Minibinder mutations against a ribonucleotide reductase stimulatory protein

The target was the ribonucleotide reductase stimulatory protein from Bacillaceae.

Target sequence: MLIAYLSLTGNVREFVEKTGMKSVEINYSDPCEEMDEPFIVIVPSYDEQITEVISSFVDYQMNRSHLIGFVGSGNLNFDGDYCFNAKDLSKKYNKPLLYTFEFSGTNNDLLNFKEELNHYAGTGIK

Starting binder sequence: NFRLKLSPELYEAMKRQFGDLFIKVYQAVQKQDSVSEQVAALIKIAQENKSASKIADILIQQLLKNAREEAAQ

Structure prediction before any mutation:
């Protein structure tokens, strides 16, 4: 399973690096990269431009057919807006919101994230 | 000139959690004139100082929320 992610301030990138999993960083300015294996998307929480950029990536070529789900990075200072970009994308594409965490995540977030991915038998997570 | 607005509750929470680093970042943002310049400054600050990355995420989200709310008025 591959991680595609967007990171502006480095928090999402730090989380992804800690997973040790194969990953692709989505280019905010040019999100047109083809994915040819099952993947998840990890998304920060800022505004609707983030949703638009991620949508351009998911809709590129055959990417949508490989999409498993979304993961959100946010912060709880925003209450009901916590991880809203990931929530909106999950709804838009009718794909599960697999996990949410704050900023770059904790060690517990890393363990829980990997455990959640294990629920998707056949995704290649061992 | 757009100005980032923090509720008194959020301001005090940021000050409590991040201390002087929050104050420095907040002052740097206030020197910028537009929403886009303020967002760019916050991204640059986070890239140059990993300790500020959480502050930058919160302030970018609040800034864009403020801007969205003003446009809707």
């Amino acid at each position: 399973m591959l991680i595609a992610y967007l990171s502006l301030t480095g928090n999402v990138r730090e989380f992804v690096e800690k997973t040790g999993m194969k990953s692709v960083e989505i280019n905010y300015s040019d999100p047109c990269e083809e994915m040819d294996e099952p993947f998840i998307v990890i998304v920060p929480s800022y505004d609707e431009q983030i949703t638009e950029v991620i949508s351009s990536f998911v809709d590129y070529q055959m990417n949508r057919s490989h999409l498993i789900g979304f993961v959100g990075s946010g912060n709880l200072n925003f209450d009901g807006d916590y991880c809203f970009n990931a929530k909106d994308l999950s709804k838009k594409y009718n794909k599960p919101l697999l996990y949410t965490f704050e900023f770059s995540g904790t060690n517990n977030d890393l363990l829980n994230f990997k455990e959640e991915l294990n629920h998707y038998a056949g995704t290649g997570i061992k | 000139n757009f100005r980032l607005k923090l509720s008194p509750e959020l301001y005090e929470a940021m000050k409590r959690q991040f201390g002087d680093l929050f104050i420095k970042v907040y002052q740097a943002v206030q020197k910028q004139d537009s929403v886009s310049e303020q967002v760019a400054a916050l991204i640059k600050i986070a890239q140059e100082n990993k300790s500020a990355s959480k502050i930058a995420d919160i302030l970018i989200q609040q800034l864009l929320k403020n801007a969205r709310e003003e446009a809707a008025q």

All structures and effects on binding below are computed predictions, presumably reasonable guesses but not measurements.

The first design changed the binder's K to R at position 5 and L to Y at position 64, and was predicted to boost binding. Position 5, in a loop, had no steady target contact with either residue. In helix 4, Y64 packed against target Y46 and D47, as leucine had. Its ring and hydroxyl may better suit that aromatic and acidic pair. This design became the reference, the best so far and the base for further mutations.

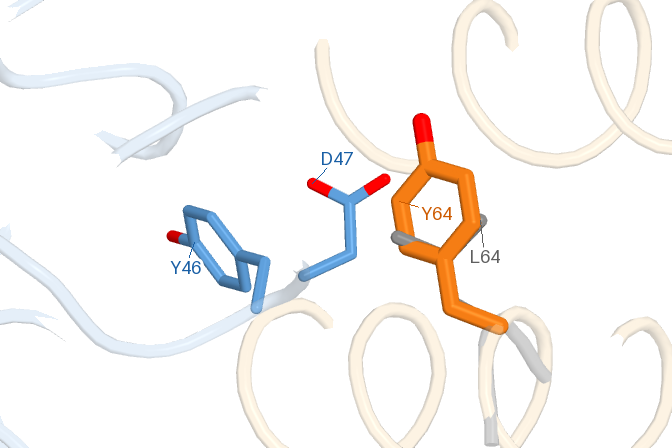
L to Y at position 64 beside target Y46 and D47, with the old side chain gray, the new one orange and target residues blue. These views use one predicted model apiece and draw its polar contacts as dashes; the discussion ignores those that don't recur across predictions.

Changing A to S at position 56 and I to V at position 60 was predicted to be very harmful. Both sites lay in helix 4. S56 pressed against target T9, which alanine had only grazed, and V60 still met target Y46. Valine may have covered that ring less well, or serine's hydroxyl may have been costly to bury.

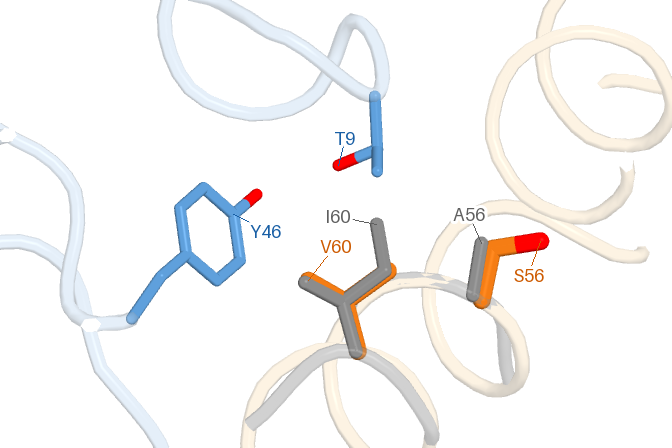
I to V at position 60 and A to S at position 56, with target T9 and Y46.

Q to M at position 47, together with D to N at position 57, was predicted to diminish binding sharply. In the reference, binder Q47 in helix 3 hardly reached target L8, whereas D57 in helix 4 hydrogen-bonded to target T9, N11 and Y46. The variant could not be placed reliably on the target. Asparagine removes the charge and turns an acceptor into a donor, which may have upset that network, though its effect was not isolated.

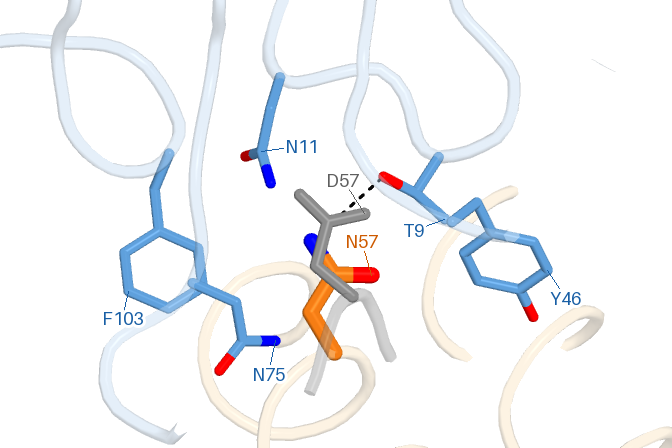
D to N at position 57, with target T9, N11, Y46 and F103.

The next design carried Q to K at position 38 and S to A at position 53, a pair predicted to be helpful. Position 38 in helix 3 had no lasting contact before or after. In helix 4, A53 kept the backbone hydrogen bond to target N11 and gave up the one from serine's side chain. That hydroxyl appeared dispensable, but the contacts did not explain the gain. Both mutations entered the reference.

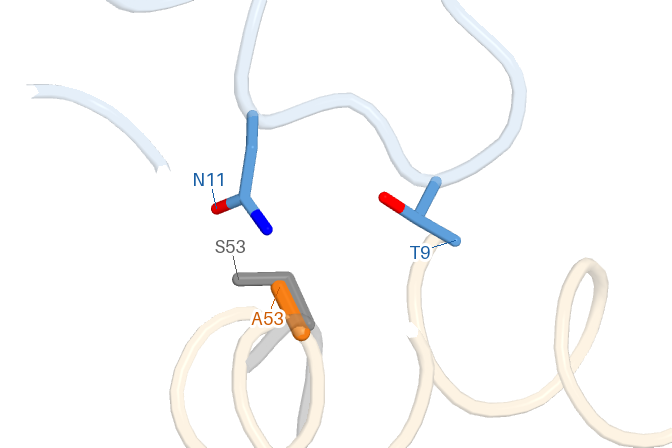
S to A at position 53, with target T9 and N11.

With A to E at position 53 and Y to F at position 64, predicted binding was greatly diminished. E53 retained the backbone bond to target N11 and touched G10, but brought its negative charge near target E14. F64 kept tyrosine's packing partners. Charge repulsion was a plausible cause, although the lost hydroxyl could also have mattered.

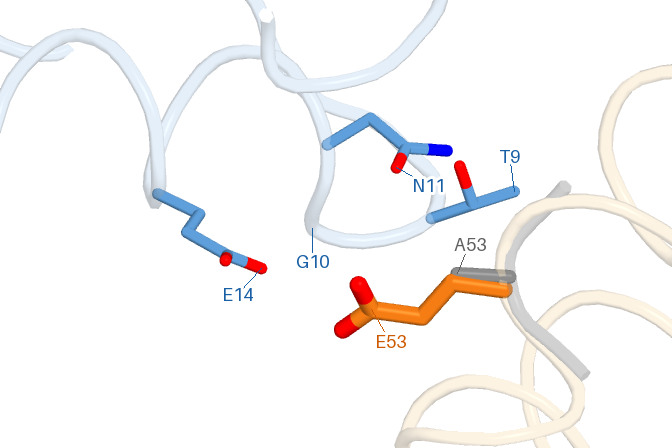
A to E at position 53, with target G10, N11 and E14.

On its own, Q to R at position 61 was predicted to be harmful. Binder Q61, in helix 4, had hydrogen-bonded to target N75 and rested against F78. Arginine instead formed salt bridges with target D79 and D81 and lay against F84. Elsewhere, binder L10 left target N77 and joined binder M14 on target F78, while binder Q62 lost its contact with that ring. The salt bridges apparently did not make up for this rearrangement.

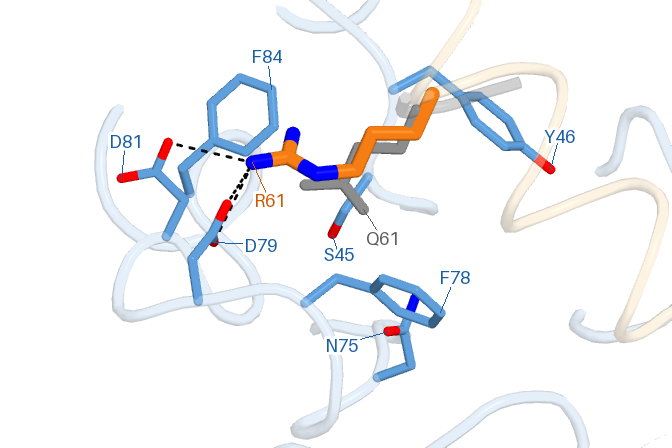
Q to R at position 61, with target N75, F78, D79, D81 and F84.

Combining S to L at position 36 with Q to M at position 61 was predicted to be strongly harmful. Position 36 in helix 3 made no stable contact either way. M61 lay against target Y46, F78, D81 and F84 but lacked the hydrogen bond to N75, suggesting that wider nonpolar contact was a poor substitute for the amide.

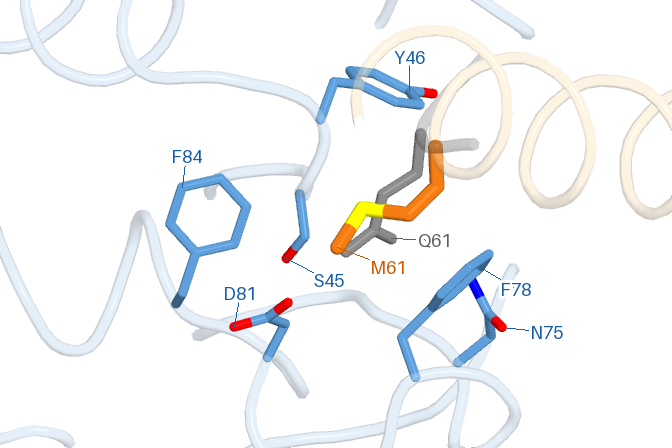
Q to M at position 61, with target Y46, N75, F78, D81 and F84.

Q to M at position 61 alone was predicted to diminish binding, though less severely. Methionine touched target F78, D81 and F84, again without the N75 bond, and binder Q62 came away from target F78. Methionine was thus unfavorable by itself. The leucine at position 36 had presumably added to the previous loss, for reasons the contacts did not show.

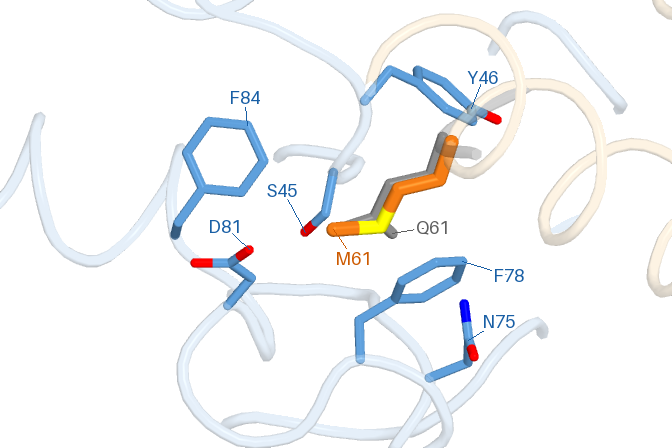
Q to M at position 61, with target N75, F78, D81 and F84.

A design with A to R at position 46 and I to P at position 60 was predicted to diminish binding greatly. Binder A46, in helix 3, had sat against target T9, and binder I60 against target Y46. No dependable arrangement of the complex emerged. Proline could have distorted helix 4, since it cannot donate a backbone hydrogen bond, and arginine may have been too large for alanine's place.

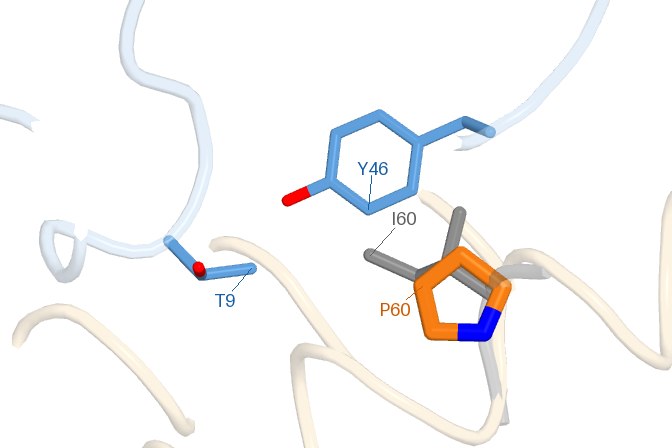
I to P at position 60, overlaid on the reference pose, with target T9 and Y46.

Mutating K to P at position 54 and Q to M at position 62 was predicted to be harmful. These helix 4 positions kept their respective partners, target F103 and F78. However, binder Q61 lost its hydrogen bond to target N75, which binder I58 now touched. Proline near the start of the helix may have shifted its fit, but either mutation could have been responsible.

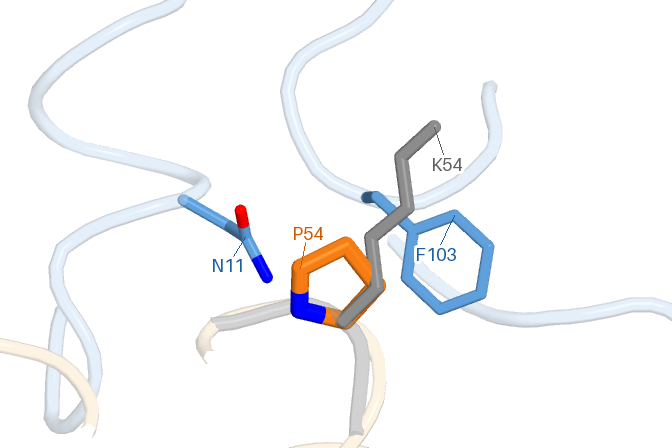
K to P at position 54, with target N11 and F103.

The single mutation of Q to E at position 61 was predicted to be very harmful. Glutamate gave up the bond to target N75 and the packing on F78, and only skimmed S45, Y46, N75 and F84. Binder L10 also lost target N77. Since glutamate is close to glutamine in shape, the likely problems were its charge near target D79 and D81 and its lack of a hydrogen bond donor.

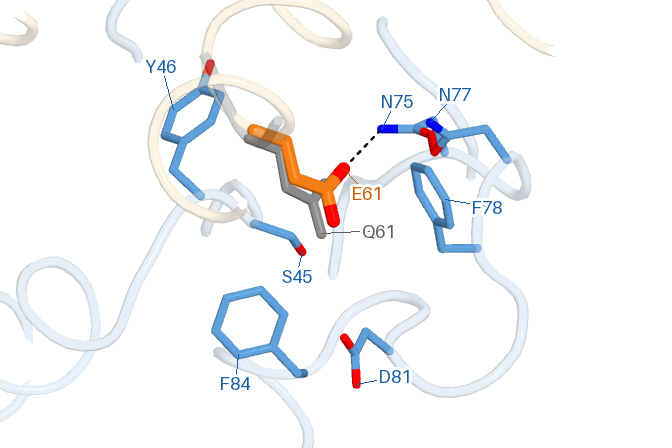
Q to E at position 61, with target S45, Y46, N75, F78, D81 and F84.

L to N at position 10 and Y to K at position 64 were together predicted to diminish binding substantially. In helix 1, position 10 switched from target N77 to F78. K64 formed a salt bridge with target D47 but no longer covered Y46. Binder L6 and M14 also moved onto target F78 as binder Q61 left it, and binder I58 reached target N77. The charge pair may have been worth less than the packing that was disturbed.

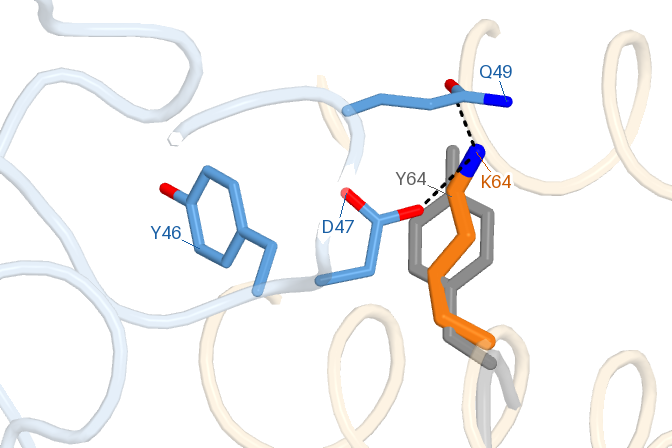
Y to K at position 64, with target Y46, D47 and Q49.

Pairing Q to M at position 47 with Q to R at position 61 was predicted to be severely harmful. The glutamines had supplied a faint touch on target L8 and the contacts with N75 and F78, and the variant's placement was too uncertain to read new ones. It fared worse than the arginine alone, suggesting that methionine at position 47 carried its own cost.

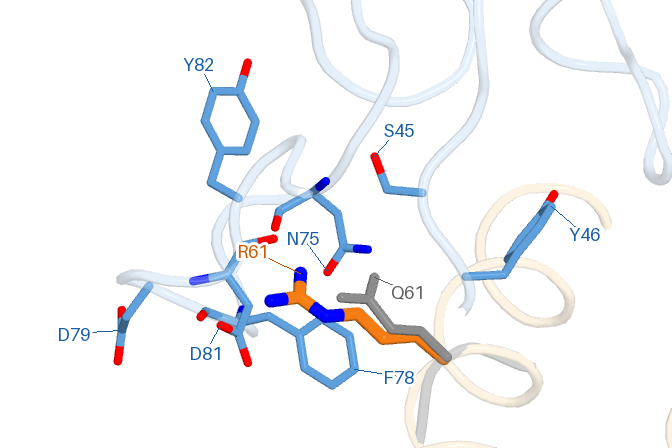
Q to R at position 61, overlaid on the reference pose, with target N75, F78, D79 and D81.

For Q to M at position 62 with Y to L at position 64, the prediction was much diminished binding. M62 still lay on target F78, and L64 on target Y46 and D47, so the contacts offered little explanation. The result agreed with the first design in favoring tyrosine over leucine, though neither comparison isolated position 64.

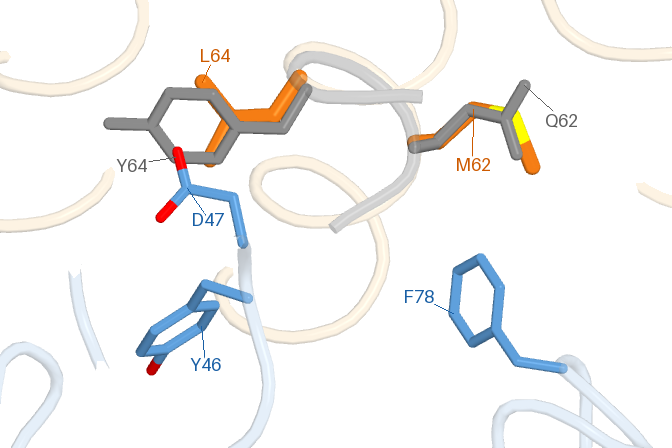
Y to L at position 64 and Q to M at position 62, with target Y46, D47 and F78.

Changing I to V at position 43 and D to E at position 57 was predicted to be highly harmful. V43, in helix 3, stayed against target L8. E57 preserved the hydrogen bonds to target T9, N11 and Y46 but lost the close packing on T9. The longer acid may have fitted less snugly, or the shorter valine may have covered L8 less fully.

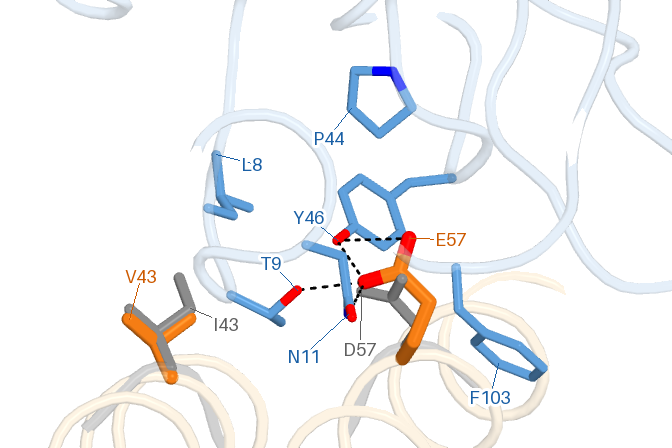
D to E at position 57 and I to V at position 43, with target L8, T9, N11, Y46 and F103.

A to E at position 46 plus A to I at position 53 was predicted to diminish binding steeply. The alanines had lain close to target T9 and N11, respectively, and their replacement left no trustworthy model of the complex. These sites may have had little room for larger side chains.

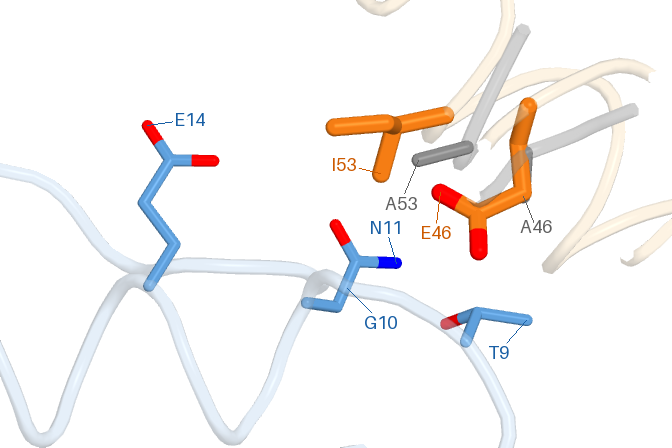
A to I at position 53 and A to E at position 46, with target T9, G10, N11 and E14.

A to R at position 13 was predicted to boost binding. Alanine at this helix 1 site had made no steady contact, whereas arginine hydrogen-bonded to target N77, which binder L10 also touched. The long side chain probably helped by reaching a polar partner that alanine could not. The mutation joined the reference, in which binder Q61 now packed against target Y46 and F78 without its bond to N75.

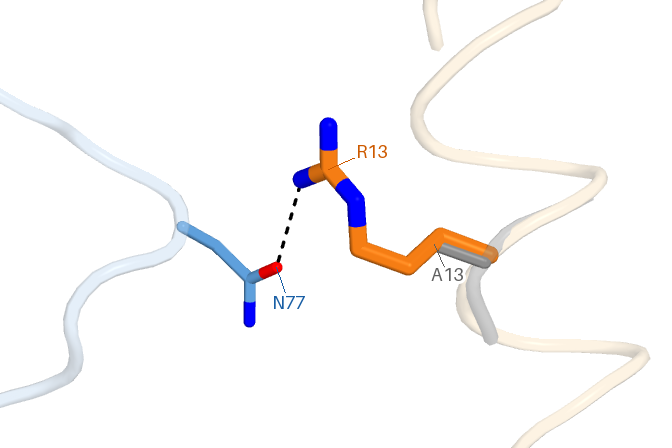
A to R at position 13, with target N77.

A design combining A to S at position 53 and Q to M at position 61 was predicted to be harmful. Serine restored its side-chain hydrogen bond to target N11, while M61 kept target F78 and traded Y46 for D81 and F84. The loss resembled that from methionine alone. Since this reference already lacked the N75 bond, that bond was probably not the whole reason glutamine was preferred.

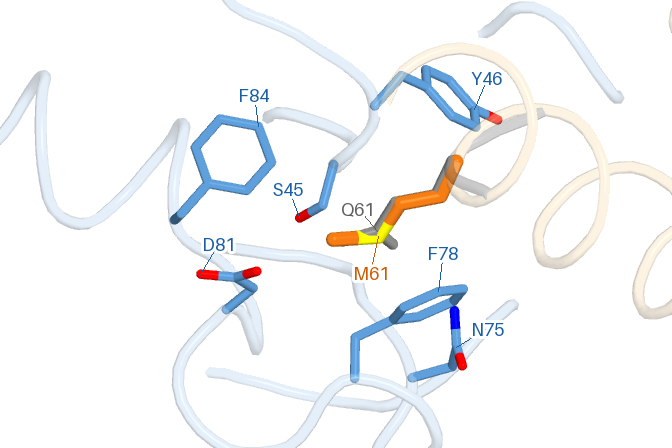
Q to M at position 61, with target Y46, F78, D81 and F84.

Q to E at position 47 with Q to F at position 61 was predicted to diminish binding greatly. E47 lost the faint contact with target L8. F61 kept target Y46 and F78 and added D81 and F84, while binder I58 gained target N75. A bulky nonpolar ring may have been ill suited beside D81, although the new charge at position 47 could have contributed.

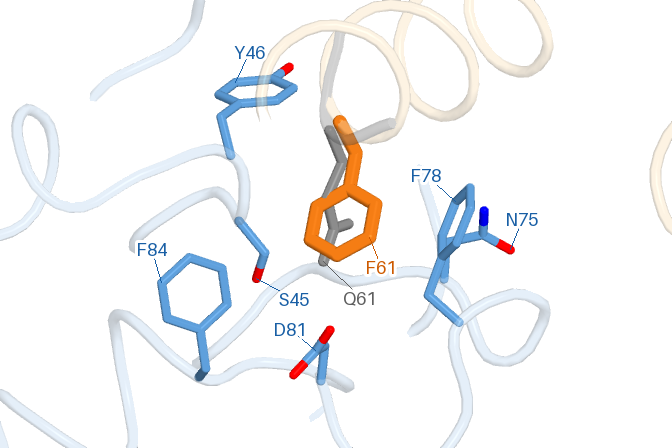
Q to F at position 61, with target Y46, F78, D81 and F84.

The best design overall carried K to R at position 5, A to R at position 13, Q to K at position 38, S to A at position 53 and L to Y at position 64. Together these were predicted to boost binding greatly over the start, with a confidently modelled interface.

Final binder sequence: NFRLRLSPELYERMKRQFGDLFIKVYQAVQKQDSVSEKVAALIKIAQENKSAAKIADILIQQLYKNAREEAAQ

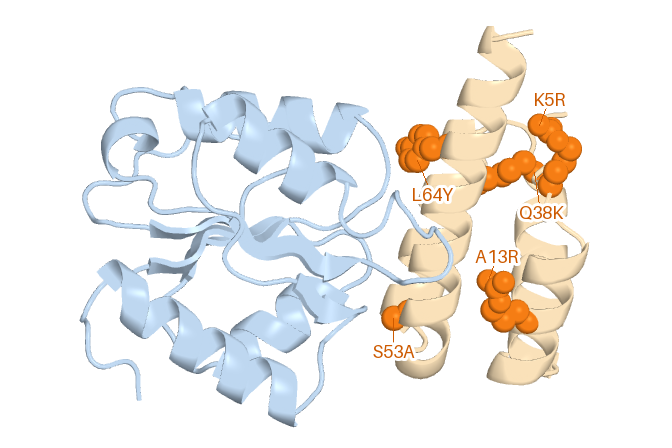
The final complex, with the target pale blue, the binder pale orange and side chains that differ from the start as orange spheres.

The predictions favored an interface carried by binder helix 4, with a short acid, D57, bonding to target T9, N11 and Y46. Around it, hydrophobic I60 and aromatic Y64 covered target Y46, while binder K54, I58 and Q62 packed against the patch formed by target F103 and F78. Neutral, polar glutamine was preferred at position 61, where arginine, methionine and glutamate each did worse alone. Small alanines at positions 46, 53 and 56 appeared to suit the close approach to target T9 and N11, with binder I43 on target L8. From helix 1, a long hydrogen bond donor at position 13 was favored for reaching target N77.

On the less certain evidence of paired mutations, the predictions argued against proline in helix 4, replacing D57, Y64 or Q47, shortening the isoleucines at positions 43 and 60, and adding bulk or charge at positions 46 and 53, particularly an acid near target E14. New salt bridges and broader packing were not favored where they displaced existing contacts.